Reshaping a minibinder against the protein component of ribonuclease P

Target sequence: MDAGLSGITGFPREVRLTRGVEFQRVFQQGKRLHVNGLNARAAANTVGFPRLGMAIAKKALRRAHERNRIRRLVRESFRQHQARLPAVDLVIMCRTDVLNMSNTDIFQQLEGLWLRLHKLYSAGLGNPNETALP

Starting binder sequence: QEEFDRALDIGWMMRRNGVSDAQFDKVAAIVMKMFPGLSYKDLREAFDIIGEMAEDAEEEDDD

Computed backbone of the complex, before any changes:
């Protein structure tokens, strides 16, 4: 994954969704995606690269190490696929079901999520003009 | 799966309209009459997830 390591390392602030208005746009305009343990919403953005927001309910995943485990798995999978993802704002919502899933299971579900995302935006972004798409 | 997506939509609308944790039970009872396929558990989980989106932007690594 040479391009991913040379472009962006870690999870810098510019690839994070952190503002309520950004989350509101994704919920109002976004496409729905789901896999086991994770729900997601995705909307095309104008910044030109994928951005990620996560929501993990502290009332449901009450231990800090549980939340940190999920954050690390999601961030790691996102980082590994970042160069191949469409330019979307993506919000991933974590269900309590993840507590019963192995790291491998969660990575497999995230792989499925990225494939669904590609299919959604390939159908809408499959025009030959790479720069003309909104 | 589709029912949880609806729970998320409703949880978002509840938060946007200022429904507090204290008001949740009364509003949820009304919502569940309007959408009989919605469970209290799904609506509560969705409401709590949405609440974290607005509040946790800077402090994810506080642990």
């Amino acid at each position: 994954m040479d391009a991913g390591l040379s472009g962006i390392t870690g999870f810098p602030r510019e690839v994070r969704l952190t503002r309520g208005v950004e989350f509101q746009r994704v919920f109002q305009q976004g496409k729905r995606l789901h896999v086991n343990g994770l729900n997601a919403r995705a909307a095309a953005n104008t910044v030109g690269f994928p951005r990620l927001g996560m929501a993990i309910a502290k009332k449901a995943l009450r231990r800090a190490h549980e939340r940190n485990r999920i954050r690390r798995l999601v961030r790691e999978s996102f980082r590994q696929h970042q160069a191949r993802l469409p330019a979307v704002d993506l919000v991933i919502m974590c269900r309590t079901d993840v507590l019963n899933m192995s790291n491998t299971d969660i990575f497999q579900q995230l792989e499925g999520l990225w494939l669904r995302l590609h299919k959604l935006y390939s159908a809408g972004l499959g025009n030959p003009n790479e720069t003309a798409l909104p | 799966q589709e029912e949880f997506d609806r729970a998320l939509d409703i949880g978002w609308m509840m938060r946007r309209n200022g429904v507090s944790d204290a008001q949740f039970d009364k509003v949820a009872a009304i919502v569940m009459k309007m959408f009989p396929g919605l469970s209290y558990k799904d609506l509560r989980e969705a409401f709590d997830i949405i609440g974290e989106m607005a509040e946790d932007a800077e402090e994810e690594d506080d642990d």

The target is the ribonuclease P protein component from Gammaproteobacteria, and the binder is a helical protein of 63 residues. All structures here are computed, and the outcomes are judged from them rather than measured.

The site has a hydrophobic center, formed by the target's Phe23 and Phe27 on a helix and Ala55 and Met93 on strands. Around it lie the basic residues Arg32, Arg41, Lys59, Arg75 and Arg95. The binder lays its first and third helices across this surface. Each step makes one or more swaps in the baseline, the best design so far.

The first step makes Q1S, D5E, E52V and D61E. The binder's Gln1 rests on the target's His34, Asp5 meets Arg32 and Asn39, Glu52 lies against Ile56 and Ala57 and hydrogen-bonds to the Lys58 backbone, and Asp61 pairs with Arg75. Introducing these swaps increases predicted affinity, and all four enter the baseline. Glu5 keeps the old contacts and adds salt bridges to the target's Arg32 and Arg41, while Val52 rests on its Ala57. Ser1 only grazes the target, and Glu61 loses the salt bridge. Glutamate's longer reach at position 5 plausibly helps, though no swap is tested alone.

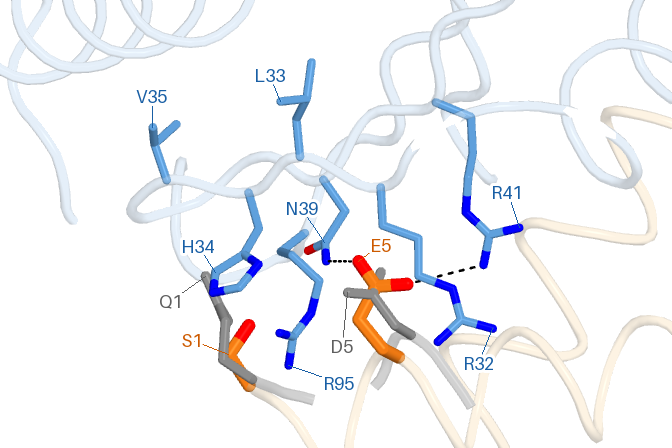
D5E and Q1S near the target's Arg32, His34, Asn39 and Arg41, with old side chains gray, new ones orange and target residues blue. Here and below, any dashes link polar atoms that lie close in one sampled model; the text follows the consensus of the predictions, so the two can differ.

Next come D48N, M53I, D62L and D63Q. The binder's Asp48 forms a salt bridge with the target's Lys59, Met53 sits among Phe23, Phe27, Ala55 and Met93, and the last two aspartates make no lasting contact. With these swaps, the modelled association seems to improve, and they are carried forward. Ile53 keeps all four partners and adds the target's Gln24, through both packing and a backbone hydrogen bond. Asn48 stays against Lys59 without the salt bridge, and positions 62 and 63 remain free. The branched isoleucine may fit the hydrophobic center better, but the credit belongs to the group.

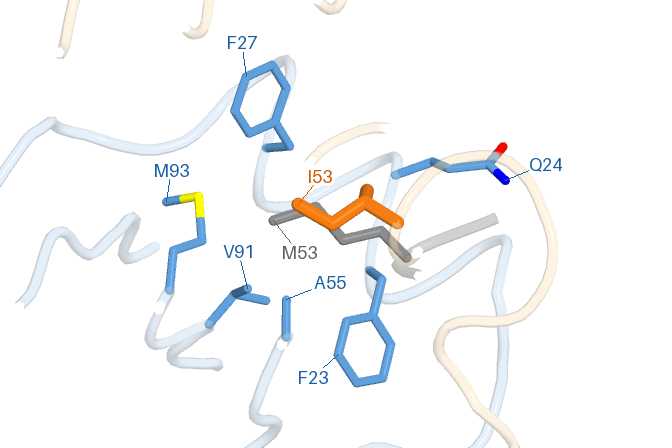
M53I among the target's Phe23, Gln24, Phe27, Ala55 and Met93.

The swap N48K changes only that binder asparagine beside the target's Lys59. With it, the binder is predicted to grip the target far worse, and Asn48 stays. The model finds no reliable placement for the variant. Since aspartate and asparagine are both accommodated here, the likely problem is a long, positive side chain next to another lysine.

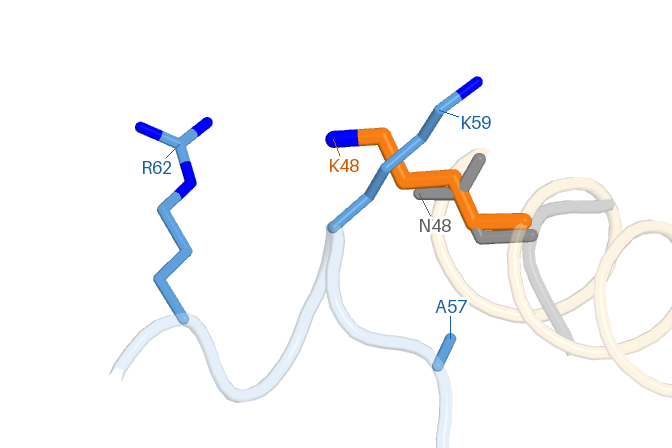
N48K overlaid on the baseline, near the target's Ala57, Lys59 and Arg62.

Consider D9H, N48E, I53L and A57I. The binder's Asp9 bridges the target's Arg32 and Arg41, Asn48 touches Lys59, Ile53 fills the center, and the binder's Ala57 rests on Phe23. The set greatly worsens predicted binding and is dropped. No trustworthy complex emerges. Histidine gives up the negative charge between two arginines, which could outweigh any attraction between Glu48 and Lys59, and the two hydrophobic swaps may also fit poorly.

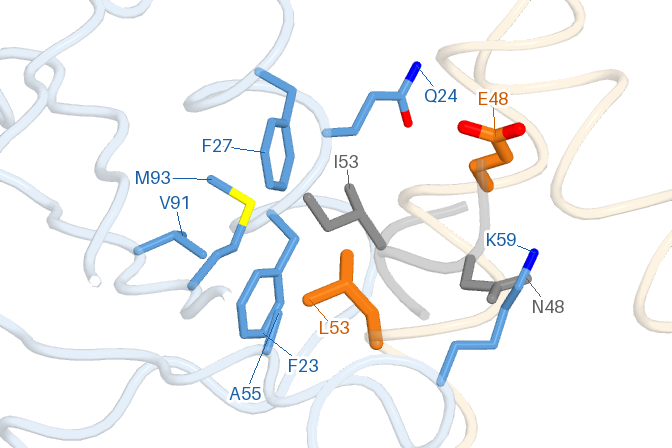
I53L and N48E with the target's Phe23, Phe27, Lys59 and Met93.

The following step makes E2A, E5D, D9E and E45D. The binder's Glu2 brushes the target's His34, Glu5 and Asp9 share Arg32 and Arg41, and Glu45 pairs with Arg95 and hydrogen-bonds to Thr96. The prediction places this variant far below the baseline, with its position on the target uncertain. Three swaps preserve charge while altering length, so reach may matter as well as sign. Asp5 served in the starting design, which makes it an unlikely sole cause.

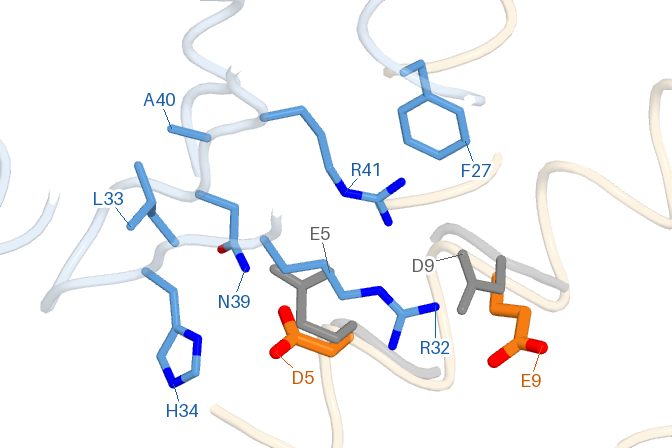
E5D and D9E overlaid on the baseline, near the target's Arg32, Asn39 and Arg41.

The swaps L8Q, R16L, V52K and I53A follow. The binder's Leu8 contacts the target's Phe27, Asn39 and Met93, Arg16 skims Gln28, Val52 lies on Ala55 and Ala57, and Ile53 occupies the center. When these swaps are introduced, predicted binding is severely weakened and no definite pose remains. Two hydrophobic residues turn polar and a third shrinks, probably leaving the target's nonpolar patch poorly covered.

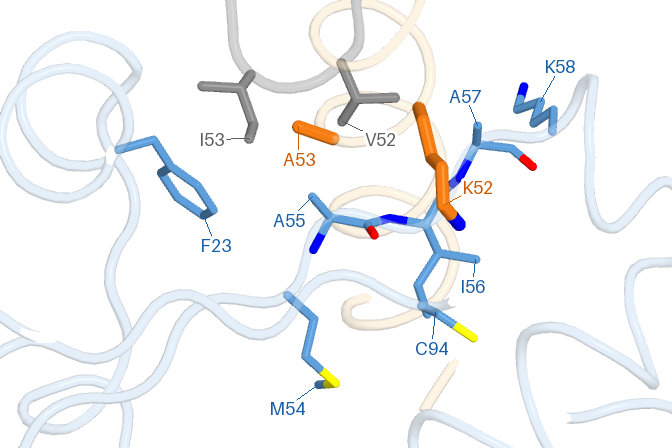
I53A and V52K overlaid on the baseline, near the target's Phe23, Ala55, Ala57 and Lys58.

Another step combines S1D, E45R, I49Y and V52F. The binder's Ser1 is peripheral, Glu45 holds the target's Arg95 and Thr96, Ile49 touches Met93, and Val52 covers two alanines. Introducing this set sharply decreases predicted affinity, and the model cannot dock the variant with confidence. Arginine would put a positive charge against Arg95, and the two aromatic rings may be too large for their places.

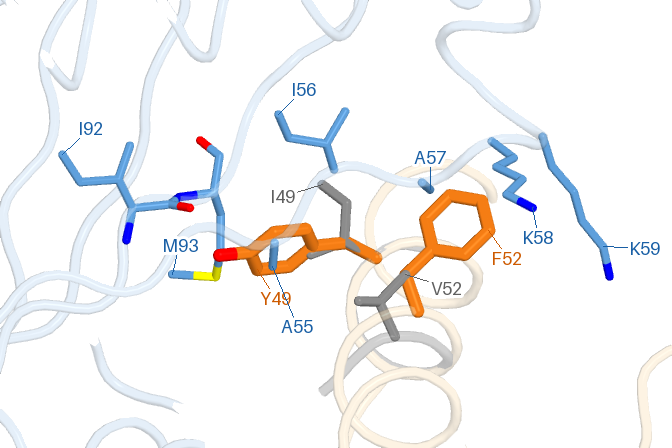
V52F and I49Y overlaid on the baseline, near the target's Ala55, Ala57 and Met93.

Now take E45Q, I53D, A57F and E58D. These replace the binder's partner for the target's Arg95, its central isoleucine, its alanine on Phe23, and a glutamate with no lasting contact. With them, the modelled association seems to deteriorate badly, leaving no dependable pose. Burying an aspartate among hydrophobic side chains is usually costly and is a likely contributor, as is the lost charge at position 45.

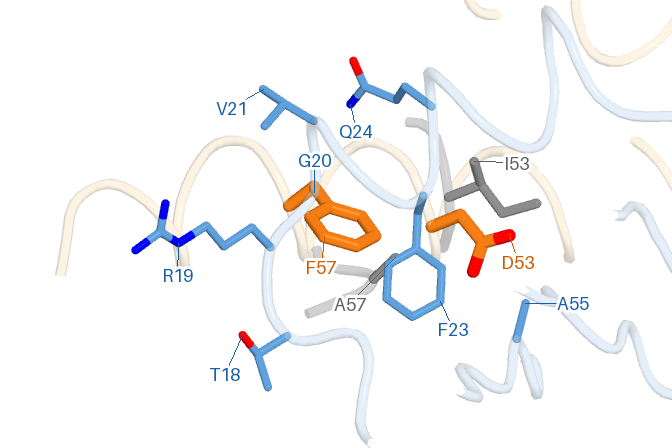
I53D and A57F overlaid on the baseline, near the target's Gly20, Phe23, Gln24 and Ala55.

In the next step the swaps are E5Q, E45W, A57G and E58A. The binder's Glu5 and Glu45 engage the target's Arg32, Arg41 and Arg95, while its Ala57 touches Phe23 and Glu58 is free. This binder is expected to grip far worse, and its placement is unresolved. Neutralizing both interface glutamates would remove salt bridges from two helices at once.

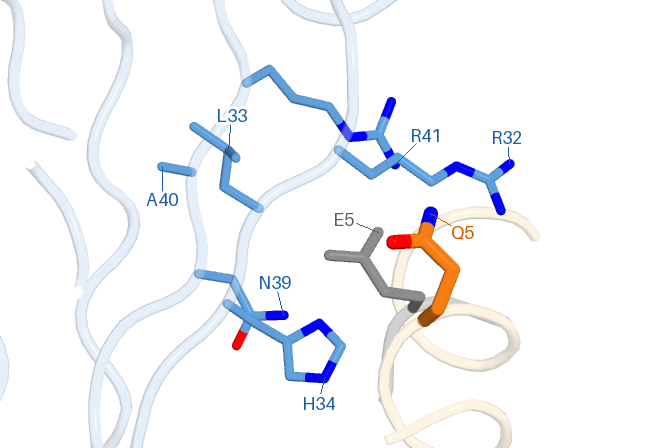
E5Q overlaid on the baseline, near the target's Arg32, Asn39 and Arg41.

Consider S1Q, K41R, A54S and A57S. The binder's Ser1 grazes the target's His34 and Asn39, Lys41 lies near Arg95 and pairs with Asp97, the Ala54 backbone hydrogen-bonds to Gln24, and Ala57 meets Phe23. These swaps worsen predicted binding greatly, and no convincing complex forms. The contacts do not readily explain so large an effect from such mild changes, although serine is more polar than alanine and less favorable in a helix.

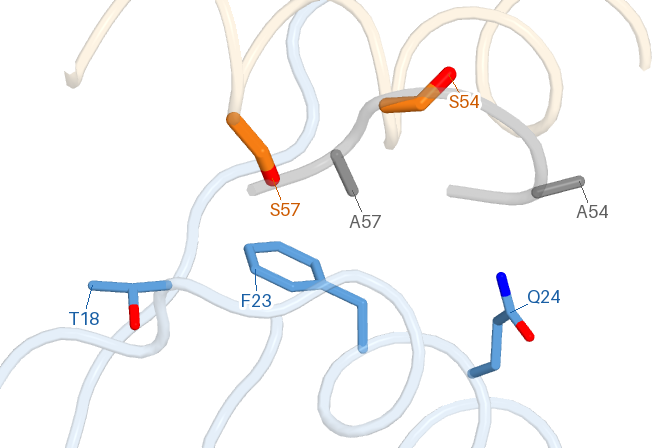
A57S and A54S overlaid on the baseline, near the target's Thr18, Phe23 and Gln24.

The single swap F4M replaces a first-helix ring that lies against the target's Asn39 and Arg95. The prediction puts it far below the baseline, without a settled pose, so Phe4 stays. Methionine is also hydrophobic, which suggests that the position needs the broad, rigid face of a ring, perhaps to lie along the arginine.

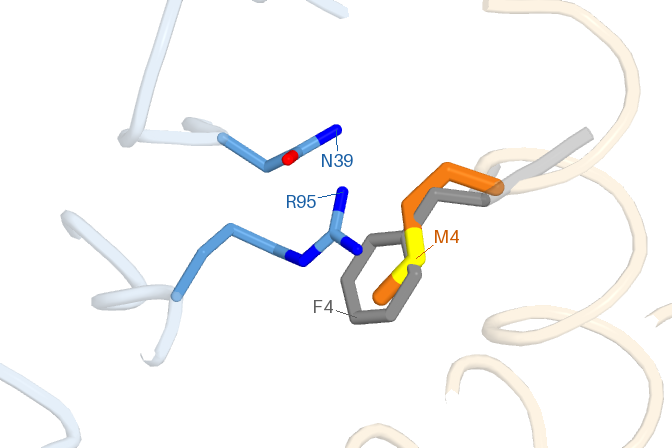
F4M overlaid on the baseline, beside the target's Asn39 and Arg95.

Then come E5Q, K41R, E45K and E61Q. The binder's Glu5 pairs with the target's Arg32 and Arg41, Lys41 with Asp97 and Glu45 with Arg95, while Glu61 now rests on Lys58. When these swaps are introduced, predicted binding is much weakened and the docking becomes uncertain. Three acids disappear and a lysine arrives by Arg95, presumably a poor match for so basic a surface.

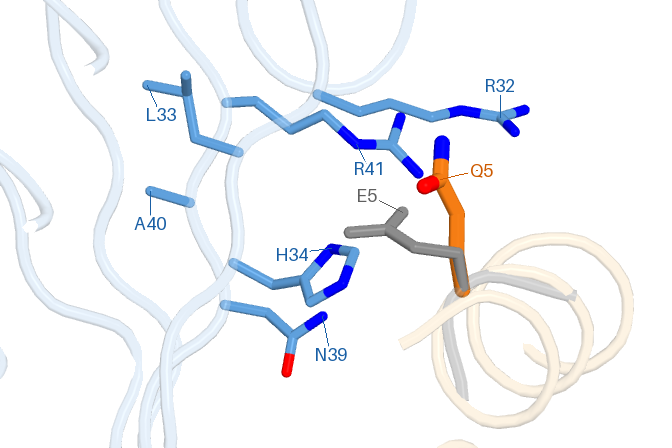
E5Q overlaid on the baseline, with the target's Arg32, His34, Asn39 and Arg41.

The swap E58P acts at the start of the binder's fourth helix, where the glutamate has no steady partner. Introducing it increases predicted affinity, and it joins the baseline. Pro58 lies against the target's Gly20 and Phe23, and the binder's Glu59 gains a contact with Thr18. Proline suits the beginning of a helix, and here it probably both steadies the backbone and extends the hydrophobic contact.

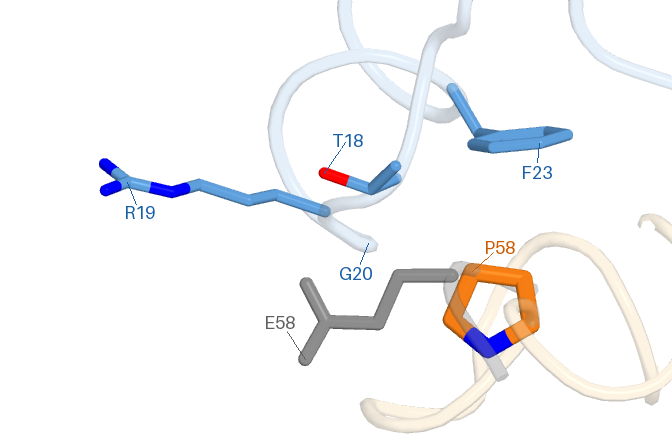
E58P near the target's Thr18, Arg19, Gly20 and Phe23.

F4M is now tried on this baseline, where the binder's Phe4 still contacts the target's Asn39 and Arg95. With it, the modelled association seems to deteriorate sharply, again with no reliable pose. The gain from Pro58 apparently cannot make up for the missing ring.

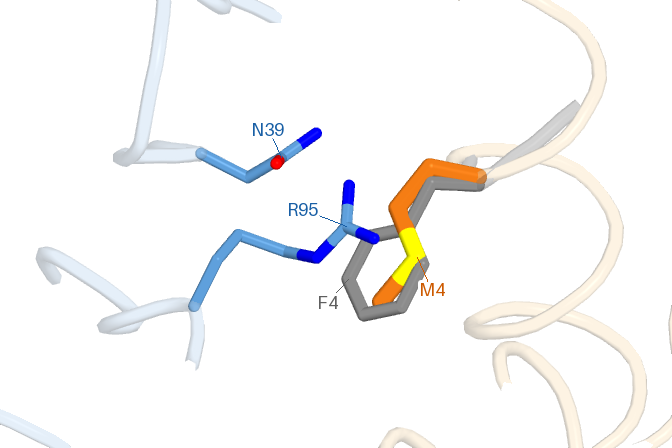
F4M overlaid on the Pro58 baseline, beside the target's Asn39 and Arg95.

A further step makes G51A, P58E, E60A and L62E. The binder's Gly51 has no regular target contact, Pro58 touches the target's Gly20 and Phe23, Glu60 brushes Lys58 and Arg71, and Leu62 now lies on Arg16. This binder is predicted to grip far worse and cannot be placed with confidence. Losing the proline should cost something, but earlier baselines docked with Glu58, so the other swaps probably contribute.

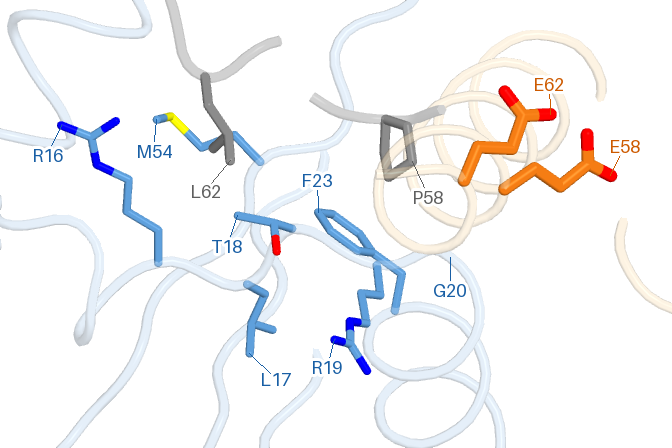
L62E and P58E overlaid on the baseline, near the target's Arg16, Thr18, Gly20 and Phe23.

Consider I53M, A54P, L62D and Q63D. The binder's Ile53 fills the center, its backbone and that of Ala54 hydrogen-bond to the target's Gln24, Leu62 touches Arg16, and Gln63 is free. The set worsens predicted binding and is not kept, although the variant still docks. Pro54 contacts the target's Thr18, Arg19, Gly20 and Phe23, and Met53 retains the hydrophobic partners. However, the bonds to Gln24 and the contact with Arg16 vanish, Glu45 loses its packing and one hydrogen bond with Thr96, and Pro58 leaves Phe23. A proline within the third helix may shift its neighbors, though the three reversions could also be responsible.

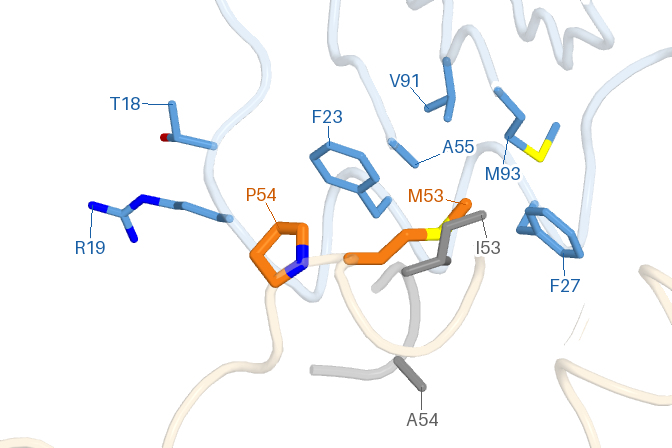
I53M and A54P near the target's Thr18, Arg19, Phe23, Phe27 and Met93.

The best design is therefore the baseline reached with E58P, carrying Q1S, D5E, D48N, E52V, M53I, E58P, D61E, D62L and D63Q. Its modelled interface is confident, and it is predicted to bind far better than the start.

Final binder sequence: SEEFERALDIGWMMRRNGVSDAQFDKVAAIVMKMFPGLSYKDLREAFNIIGVIAEDAPEEELQ

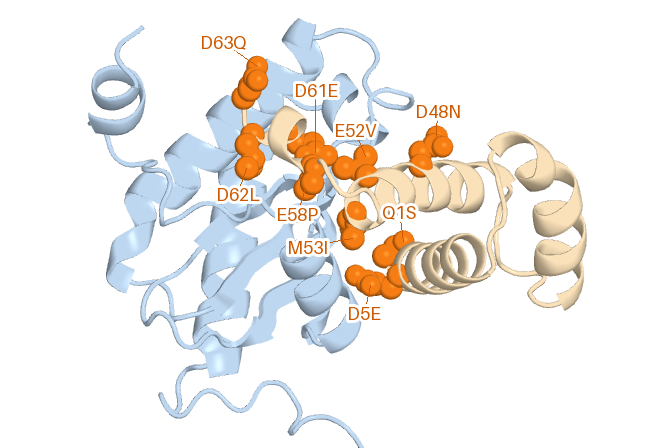
The final complex, with the target pale blue, the binder pale orange and side chains that differ from the start as orange spheres.

For this target, the predictions favor a hydrophobic core flanked by acids. The binder's Leu8, Trp12, Ile49, Ile50, Val52 and Ile53 cover the patch around the target's Phe23, Phe27, Ala55 and Met93, and Pro58 extends that cover to Gly20. Glu5 and Asp9 face the target's Arg32 and Arg41, Asp21 faces Lys59, and Asp42 and Glu45 face Arg95. Single swaps give the clearest evidence, favoring phenylalanine over methionine at position 4, asparagine over lysine at 48, and proline over glutamate at 58. Grouped swaps argue more tentatively against polar or charged residues at 8 and 53, large rings at 49 and 52, proline at 54, and any change in the charge or reach of Asp9 and Glu45.